# RelG toxin and an antibody Fv: reading the interface one edit at a time

The target is RelG, a bacterial toxin from unclassified Bacteroidales; the sequence below may be only one domain of it. RelE-type toxins of this kind typically act by cutting messenger RNA.

Target sequence: MYNVIFSKKAEKMLNKLPNDYYRLIKRHISSLEQNPRPFGYCKLVGSDDKYRIRTGDYRVVYSIKDDVLTVKVIKIDHRSEVYRV

The binder is an antibody Fv, written here as HC (heavy variable domain) and LC (light variable domain), each numbered sequentially from its own first residue.

Starting Fv, HC then LC: VH: EVQLQESGPSLVKPSQTLSLTCSVTGDSITSGTWSWIRKFPGNKLEYMGYIDHEGGAYYHPSLKSRISITRDTSKNQHYLQLSSVTTEDTATYYCANANFDYWGEGTLVTVSA VL: DIVLTQSPATLSVTPGDSVSLSCRASQSVKFWLHWYQQKSHESPRLLIKYIEVRDSGIPSRFSGSGSGTDFTLSINSVETEDFGMYFCQQLYKLPFTFGGGTKLEIK

The two are predicted to dock like this:
Amino acid sequence: MYNVIFSKKAEKMLNKLPNDYYRLIKRHISSLEQNPRPFGYCKLVGSDDKYRIRTGDYRVVYSIKDDVLTVKVIKIDHRSEVYRV
Amino acid sequence: EVQLQESGPSLVKPSQTLSLTCSVTGDSITSGTWSWIRKFPGNKLEYMGYIDHEGGAYYHPSLKSRISITRDTSKNQHYLQLSSVTTEDTATYYCANANFDYWGEGTLVTVSA
Amino acid sequence: DIVLTQSPATLSVTPGDSVSLSCRASQSVKFWLHWYQQKSHESPRLLIKYIEVRDSGIPSRFSGSGSGTDFTLSINSVETEDFGMYFCQQLYKLPFTFGGGTKLEIK
């Protein structure tokens, strides 16, 4: 079981989400406690310890520290609006 | 916009290898995970396996002895090979992205003598 | 493997009716459940992801509910374009599995 902690930036974004996406993203982030490398995860290019998952129209960027069983959620971005510009 | 398109022969003889290509546009295949799914006559869907962002593959246990999923990153394509086919492998074959919100059009493969 | 059982196999309705389609899992899939629509000669179309979240562009008459092992797709006031096959899919454990489908047809 991994301990999941949040950056201030990620907490701020969580508080902005519509209710259905807030619940969904919280569920996905909580699932990282059992598996920090779930189906669809991707290692970020140029990083040793940063990963992302897609949750609906959002990306969750996080780091994994296996030696202390810790996942840090770094940021949460809305994907679809960026790609439409 | 992500788009996927399956291609390959529509008729394969028993005991041969079925070979299909999924061509991806609008995203790099190295930035995600890509799945193969097939639909049998009678509306039964089977998840076949995936290839991940690093080229690692997962295969459905029932297919593991006969299936291969590979990629060519320079062509932005991933490939399905299914060896030793029988008429029970007749199906429509789809590729899809990790979120299953984008699917190819599908390609019907008939296995017949 | 996790078995998904969809019921009914066929549901005959008149446009304007409201309907519920059932998907039951042989073990908990937590929130890892999607719903798809598939019309003849088309690819599956993602409708509802993660039990209750509509995919982009899906009309509000579609909604999902449930938890754990028992899931429902609801269509409020069926329209003529809604007739076709509906499938559930679990993404909790590999191999991912699909239900056997429900055919929604005009009465």

The site has two main faces. One is helical and largely basic, with target residues R23, L24, R27 and H28 at its center. The other is a loop running from P38 to K43, where F39 and Y41 offer aromatic surface. Between them sit the strand residues R52 and R54. At the start, the LC covered the helix, while HC residues T33, Y50, A98 and F100 surrounded F39.

All structures here are modelled, and each verdict on binding is a prediction derived from the modelled interface, not a measurement. Each mutant is compared with the reference, meaning the best design up to that point.

## The light chain on the basic helix

The first mutant carried E to D at LC position 52, in CDR-L2. E52 formed salt bridges with target R23 and R27. The edit was predicted to be tolerated, with no clear change, and the reference stayed as it was. D52 kept the salt bridge with R23 but not the one with R27. Aspartate has the same charge on a shorter side chain, which probably explains the partial retention.

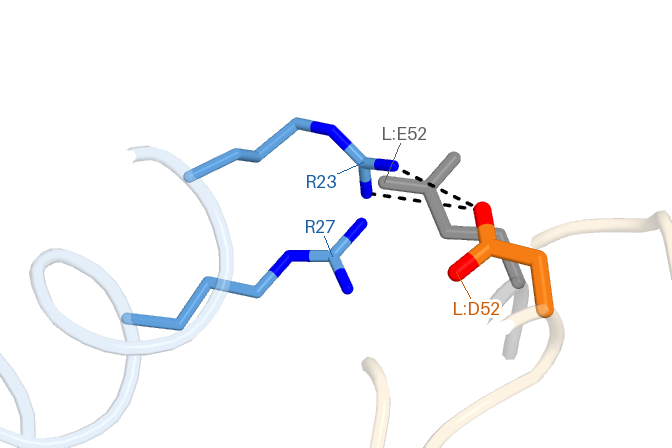
LC E52D beside target R23 and R27, with the old side chain in gray, the new one in orange and the target's residues in blue. Only one of the repeated predictions is pictured each time, with dashes for its possible hydrogen bonds; some don't hold up in repeat predictions, and the text doesn't count them.

Next came F to I at LC position 31, in CDR-L1, where the F31 ring lay against target L24, R27 and H28. This mutant was expected to be a much weaker binder, and it was not carried forward. The model could not place I31 reliably, so there are no new contacts to read. A plausible reason is that isoleucine lacks the flat aromatic surface that had covered these three residues.

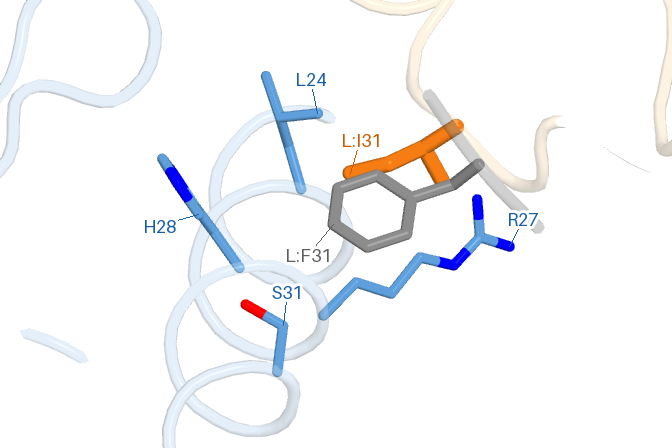
LC F31I near target L24, R27, H28 and S31.

## CDR-H1 and the F39 loop

The following mutant had T to W at HC position 33, in CDR-H1. T33 made a small contact with target F39. The edit was predicted to be advantageous, and this mutant became the new reference. W33 spread over F39, G40 and Y41, and its side chain hydrogen-bonded to the backbone of Y41. The likely gain is a large aromatic surface meeting an aromatic loop.

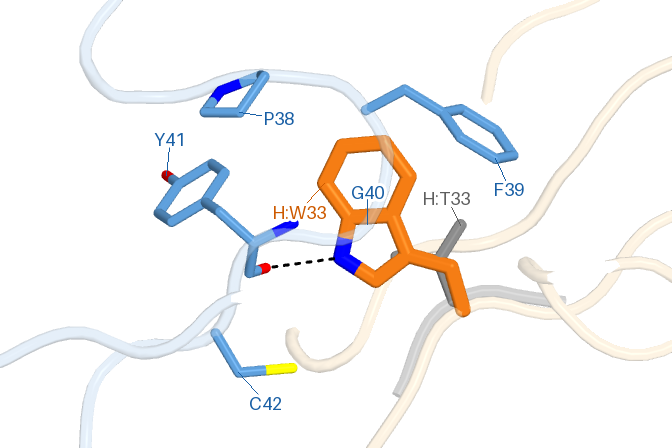
HC T33W against target P38, F39, G40, Y41 and C42.

Two edits were then combined: A to D at HC position 98, in CDR-H3, and F to L at LC position 31. A98 rested on target F39, and F31 still covered L24, R27 and H28. The pair was predicted to destabilize the complex strongly, so the reference was kept. D98 stayed against F39, L31 touched only R27, and the salt bridge from HC D101 to target R54 disappeared. Leucine's narrower contact may have contributed, as may an acid placed on a hydrophobic ring, but the pair cannot separate them.

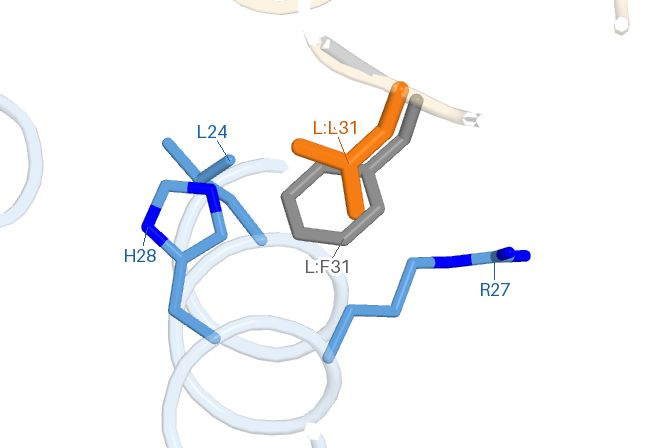
LC F31L near target L24, R27 and H28.

Another double mutant put K at two HC positions, replacing W33 and Y102. W33 had its contacts with F39, G40 and Y41, while Y102, in CDR-H3, only grazed target Y83. The mutant was expected to be a much weaker binder and was dropped. Neither lysine could be placed with confidence. Exchanging a broad aromatic for a charged, flexible chain beside F39 is a likely part of the problem, though K102 was not tested alone.

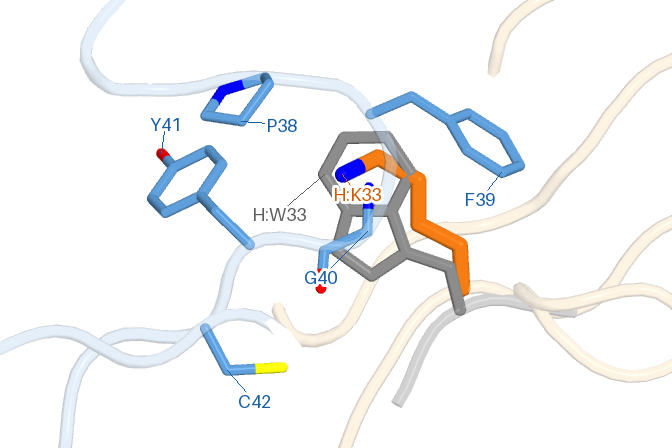
HC W33K laid onto the earlier design's pose, with target P38, F39, G40, Y41 and C42.

## CDR-L2 and CDR-H3 around R54

Here Y to I at HC position 102 was paired with Y to V at LC position 50, in CDR-L2. Y102 made its marginal contact with Y83; LC Y50 lay on target L24 and H28. Together the edits were expected to give a weaker binder, and the reference did not change. I102 had no lasting target contact. V50 kept L24, lost H28 and made a backbone hydrogen bond to R27. HC N99 and D101 also let go of R54, and LC F31 of L24. Valine's smaller, non-aromatic surface may be one reason.

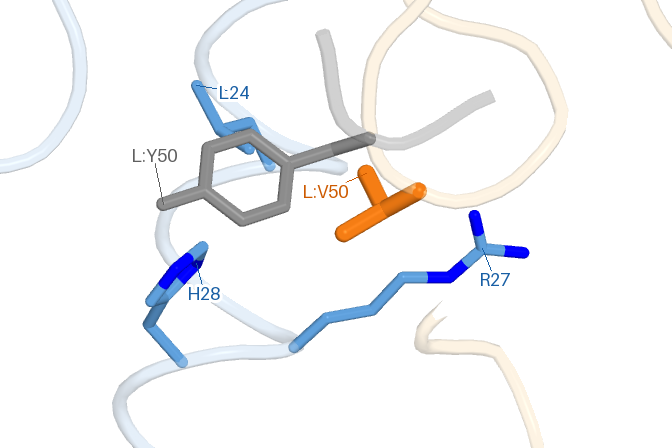
LC Y50V near target L24, R27 and H28.

The next mutant combined N to Q at HC position 99 with V to L at LC position 53. N99 sat against target R54, and V53 against Y21 and L24. The pair was predicted to be tolerated, roughly level with the reference, which remained in place. Q99 still met R54, while L53 kept Y21 and gave up L24. Both edits preserved the general character of the side chain, a polar amide and an aliphatic group, which fits the flat result.

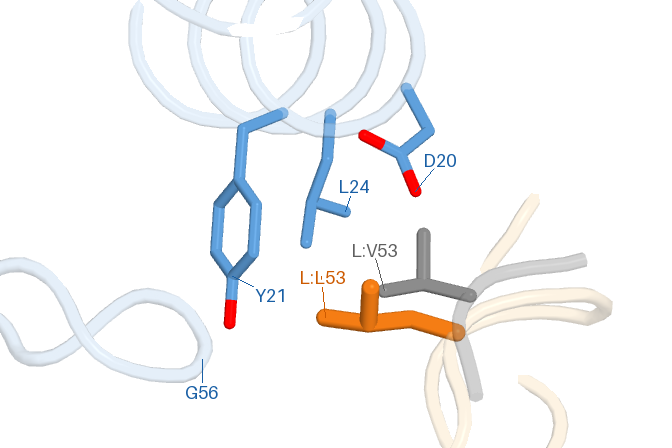
LC V53L near target D20, Y21, L24 and G56.

A single edit followed, Y to F at HC position 50, in CDR-H2, where Y50 lay against target F39. It was predicted to be damaging, and the reference stood. F50 still lay against F39, so the listed contacts do not explain the loss. The edit removes only a hydroxyl group, which had no recorded partner on the target.

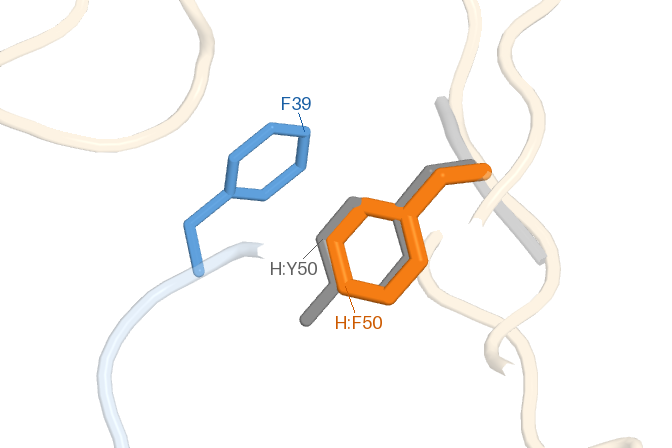
HC Y50F against target F39.

Then D to F was tried at HC position 101, where D101 held a salt bridge with target R54. This mutant was expected to be a weaker binder and was set aside. F101 moved onto G56. The side-chain hydrogen bond from HC H53 to the backbone of K43 was lost, as were N99's contact with R54 and F100's with F39. Replacing an acid with a neutral ring next to an arginine probably cost the charge pairing.

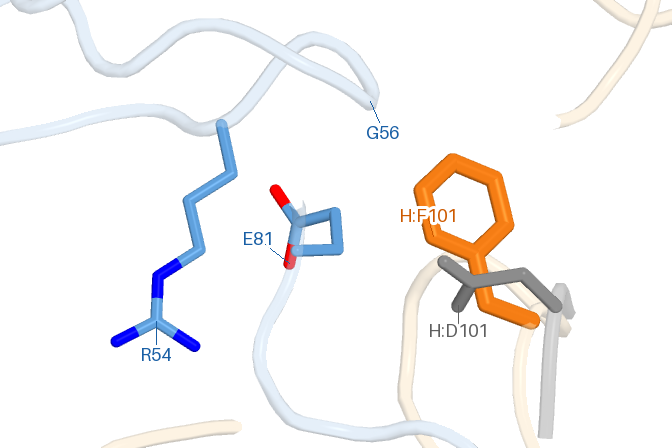
HC D101F near target R54, G56 and E81.

Two CDR-L2 edits came together next: Y to L at LC position 50 and V to H at LC position 53. Y50 covered L24 and H28; V53 covered Y21 and L24. The mutant was predicted to destabilize the complex, leaving the reference unchanged. L50 kept both contacts and added a backbone hydrogen bond to R27, while H53 shifted to D20, R23 and L24. HC D27 gained a salt bridge with R54, but D101 lost its own, N99 left R54 and LC F31 left L24. One possible reason is that polar histidine suits this partly greasy spot less well than valine, though L50 could equally be to blame.

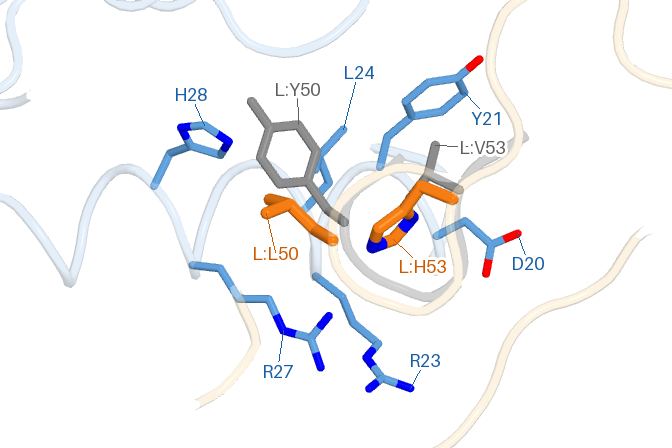
LC Y50L and V53H near target D20, Y21, R23, L24, R27 and H28.

## Back to the two aromatic anchors

This mutant changed W to Y at HC position 33 and F to L at LC position 31. W33 covered F39, G40 and Y41 and bonded to the backbone of Y41; F31 covered L24, R27 and H28. It was expected to be a much weaker binder, and the reference held. Neither new residue had a reliable position in the model. Both edits reduce side-chain surface at well-packed spots, a likely but unseparated cause.

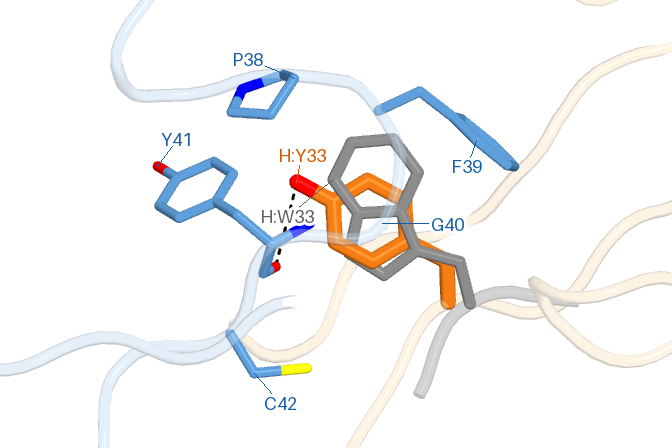
HC W33Y near target P38, F39, G40, Y41 and C42.

Away from those anchors, Y to N at HC position 102 was joined by S to N at LC position 56. Y102 made slight contact with Y83, and S56 with R84. The pair was predicted to be tolerated, with no meaningful shift, so the reference carried on. N102 had no steady contact, whereas N56 formed a hydrogen bond with target D57. Since the old contacts were marginal, there was probably little to lose.

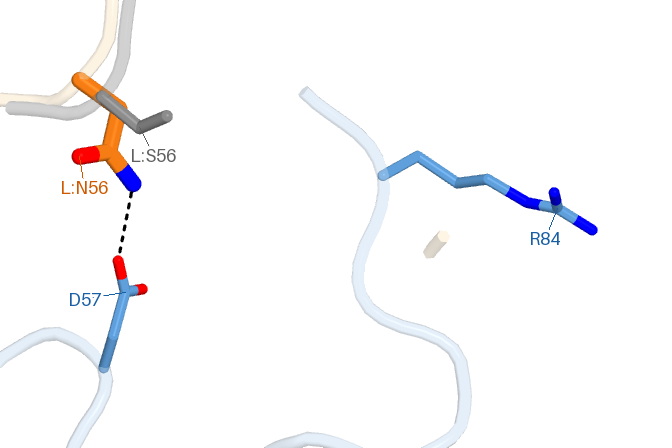
LC S56N near target D57 and R84.

## Position 32 in both chains

Both first CDRs were edited at once: G to D at HC position 32 and W to R at LC position 32. G32 only brushed target C42, and W32 lay on H28. The mutant was expected to be a stronger binder and became the new reference, with W33 retained. D32 formed a salt bridge with R54, and R32 a hydrogen bond with target S31. HC N99 and D101 lost their contacts with R54. An acid facing an arginine is favorable chemistry, but the pair does not show which edit helped.

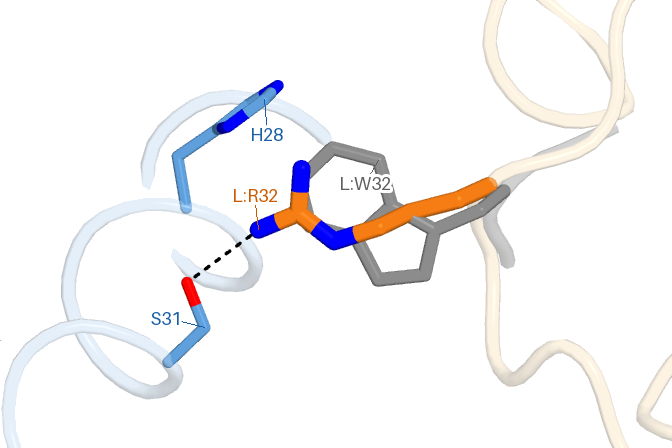
LC W32R near target H28 and S31.

Phenylalanine then replaced tyrosine at two places, HC position 102 and LC position 50. Y102 now lightly touched target R79, and Y50 lay on L24 and H28. The double edit was predicted to be tolerated, and the reference was retained. F102 had no steady contact, F50 kept both of its neighbors, and LC K49 lost a hydrogen bond to Y21. Keeping the ring at LC position 50 probably preserved most of what mattered there.

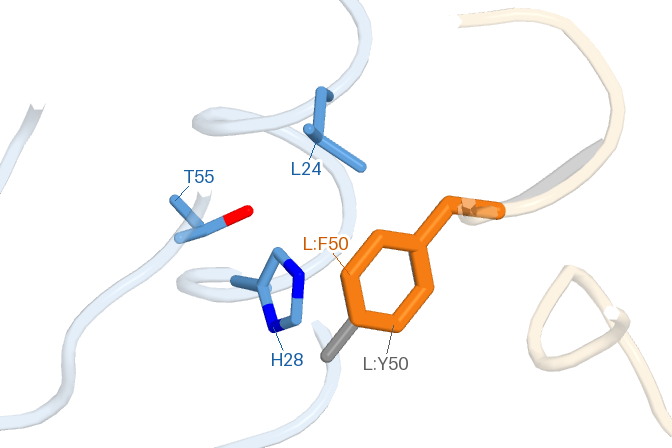
LC Y50F near target L24, H28 and T55.

## CDR-H2 and the Y41–K43 stretch

The next mutant had H to M at HC position 53 and F to H at LC position 31. H53 lay on target Y41 and C42, and its side chain hydrogen-bonded to the backbone of Y41 and K43. F31 kept its usual three neighbors. The pair was predicted to be strongly damaging and was not adopted. M53 kept Y41 and C42 without the hydrogen bonds. H31 touched R27 and H28 and hydrogen-bonded to H28, but L24 was lost. D101 regained R54, while D32 lost it, LC R32 lost S31 and E52 lost R27. A more polar ring beside L24 may be part of the reason.

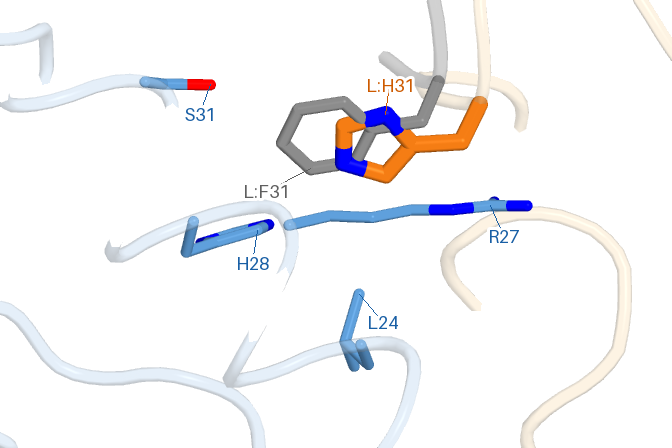
LC F31H near target L24, R27, H28 and S31.

H to F at HC position 53 was paired with K to L at LC position 49, a framework residue. H53 had the contacts just described; K49 hydrogen-bonded to Y21 and lay on G56. This mutant was predicted to be advantageous and was carried forward as the reference. F53 covered Y41, C42 and K43, while L49 made only slight contact with L24, T55 and G56. Aromatic surface against Y41 may outweigh the lost hydrogen bonds, though the gain belongs to the pair.

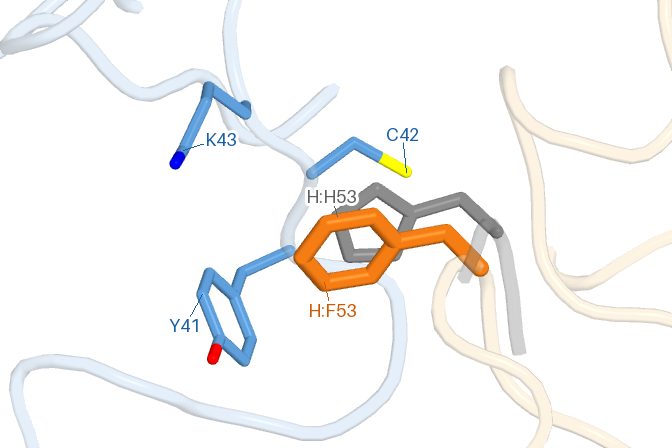
HC H53F near target Y41, C42 and K43.

## The CDR-H3 side of F39

S to R at HC position 35 was then combined with Y to F at HC position 102. S35 just reached target F39, and Y102 now hydrogen-bonded to R79. The mutant was expected to be a much weaker binder, so the reference stayed. R35 had no steady contact, and F102 only skimmed R79. HC Y50, A98 and F100 all came away from F39, though LC L94 moved onto it. A bulky, charged arginine probably disturbed that cluster, but the loss at position 102 may also count.

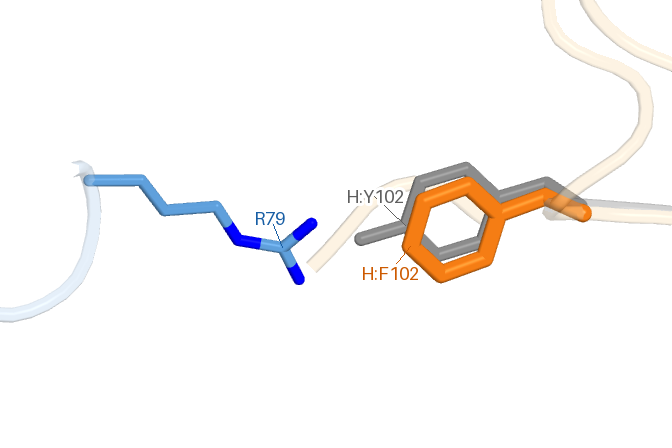
HC Y102F near target R79.

The last mutant carried A to V at HC position 98 and R to Q at LC position 32. A98 rested on F39, and R32 hydrogen-bonded to S31. It was predicted to be a weaker binder and was not kept. V98 reached both F39 and G40, yet F100 lost F39, and Q32 had no steady contact. The extra bulk of valine may have crowded F100; the lost hydrogen bond is another candidate.

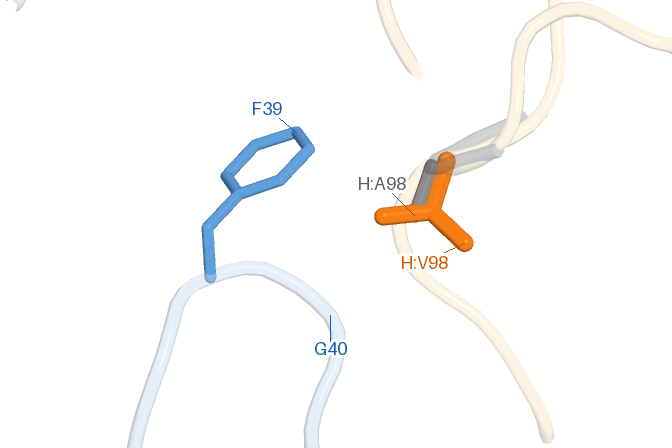
HC A98V near target F39 and G40.

The overall best was therefore the mutant that added HC F53 and LC L49 to HC W33, HC D32 and LC R32. It was expected to be a much stronger binder than the starting Fv.

Final Fv, HC then LC: VH: EVQLQESGPSLVKPSQTLSLTCSVTGDSITSDWWSWIRKFPGNKLEYMGYIDFEGGAYYHPSLKSRISITRDTSKNQHYLQLSSVTTEDTATYYCANANFDYWGEGTLVTVSA VL: DIVLTQSPATLSVTPGDSVSLSCRASQSVKFRLHWYQQKSHESPRLLILYIEVRDSGIPSRFSGSGSGTDFTLSINSVETEDFGMYFCQQLYKLPFTFGGGTKLEIK

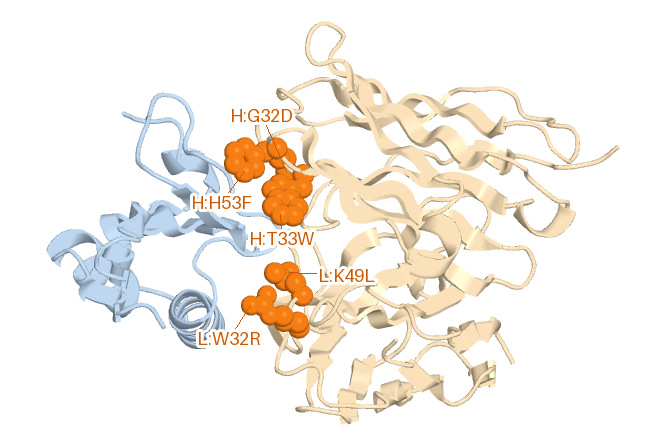
The whole final complex, with the target in pale blue, the binder in pale orange and the side chains that differ from the start as orange spheres.

## What this target wants from a binder

The predictions favor aromatic side chains against the F39–K43 loop. W33 in the HC is the clearest case, since it improved on threonine by itself; lysine and tyrosine there appeared only in failing pairs. Y50 in the HC should keep its hydroxyl, for reasons the contacts do not reveal. F53 looks good, but it arrived together with LC L49.

On the helix, LC F31 is the position to protect. Isoleucine alone was strongly damaging, and leucine and histidine appeared only in much weaker pairs. LC position 50 seems to want a ring, since F was tolerated while V and L came in weaker pairs. LC position 53 accepted leucine, and LC position 52 needs an acid within reach of R23.

The target's arginines favor acids in the HC. D101 was worth keeping when tested alone, and D32 met R54 in a successful pair. In the final model, D32 pairs with R54 and D101 with R79. HC position 102 is more forgiving, as N and F were both tolerated in some pairs.

What to avoid is added charge or bulk around F39. D or V at HC position 98 and R at HC position 35 all appeared in weaker mutants, though always with a second edit, so those warnings remain provisional.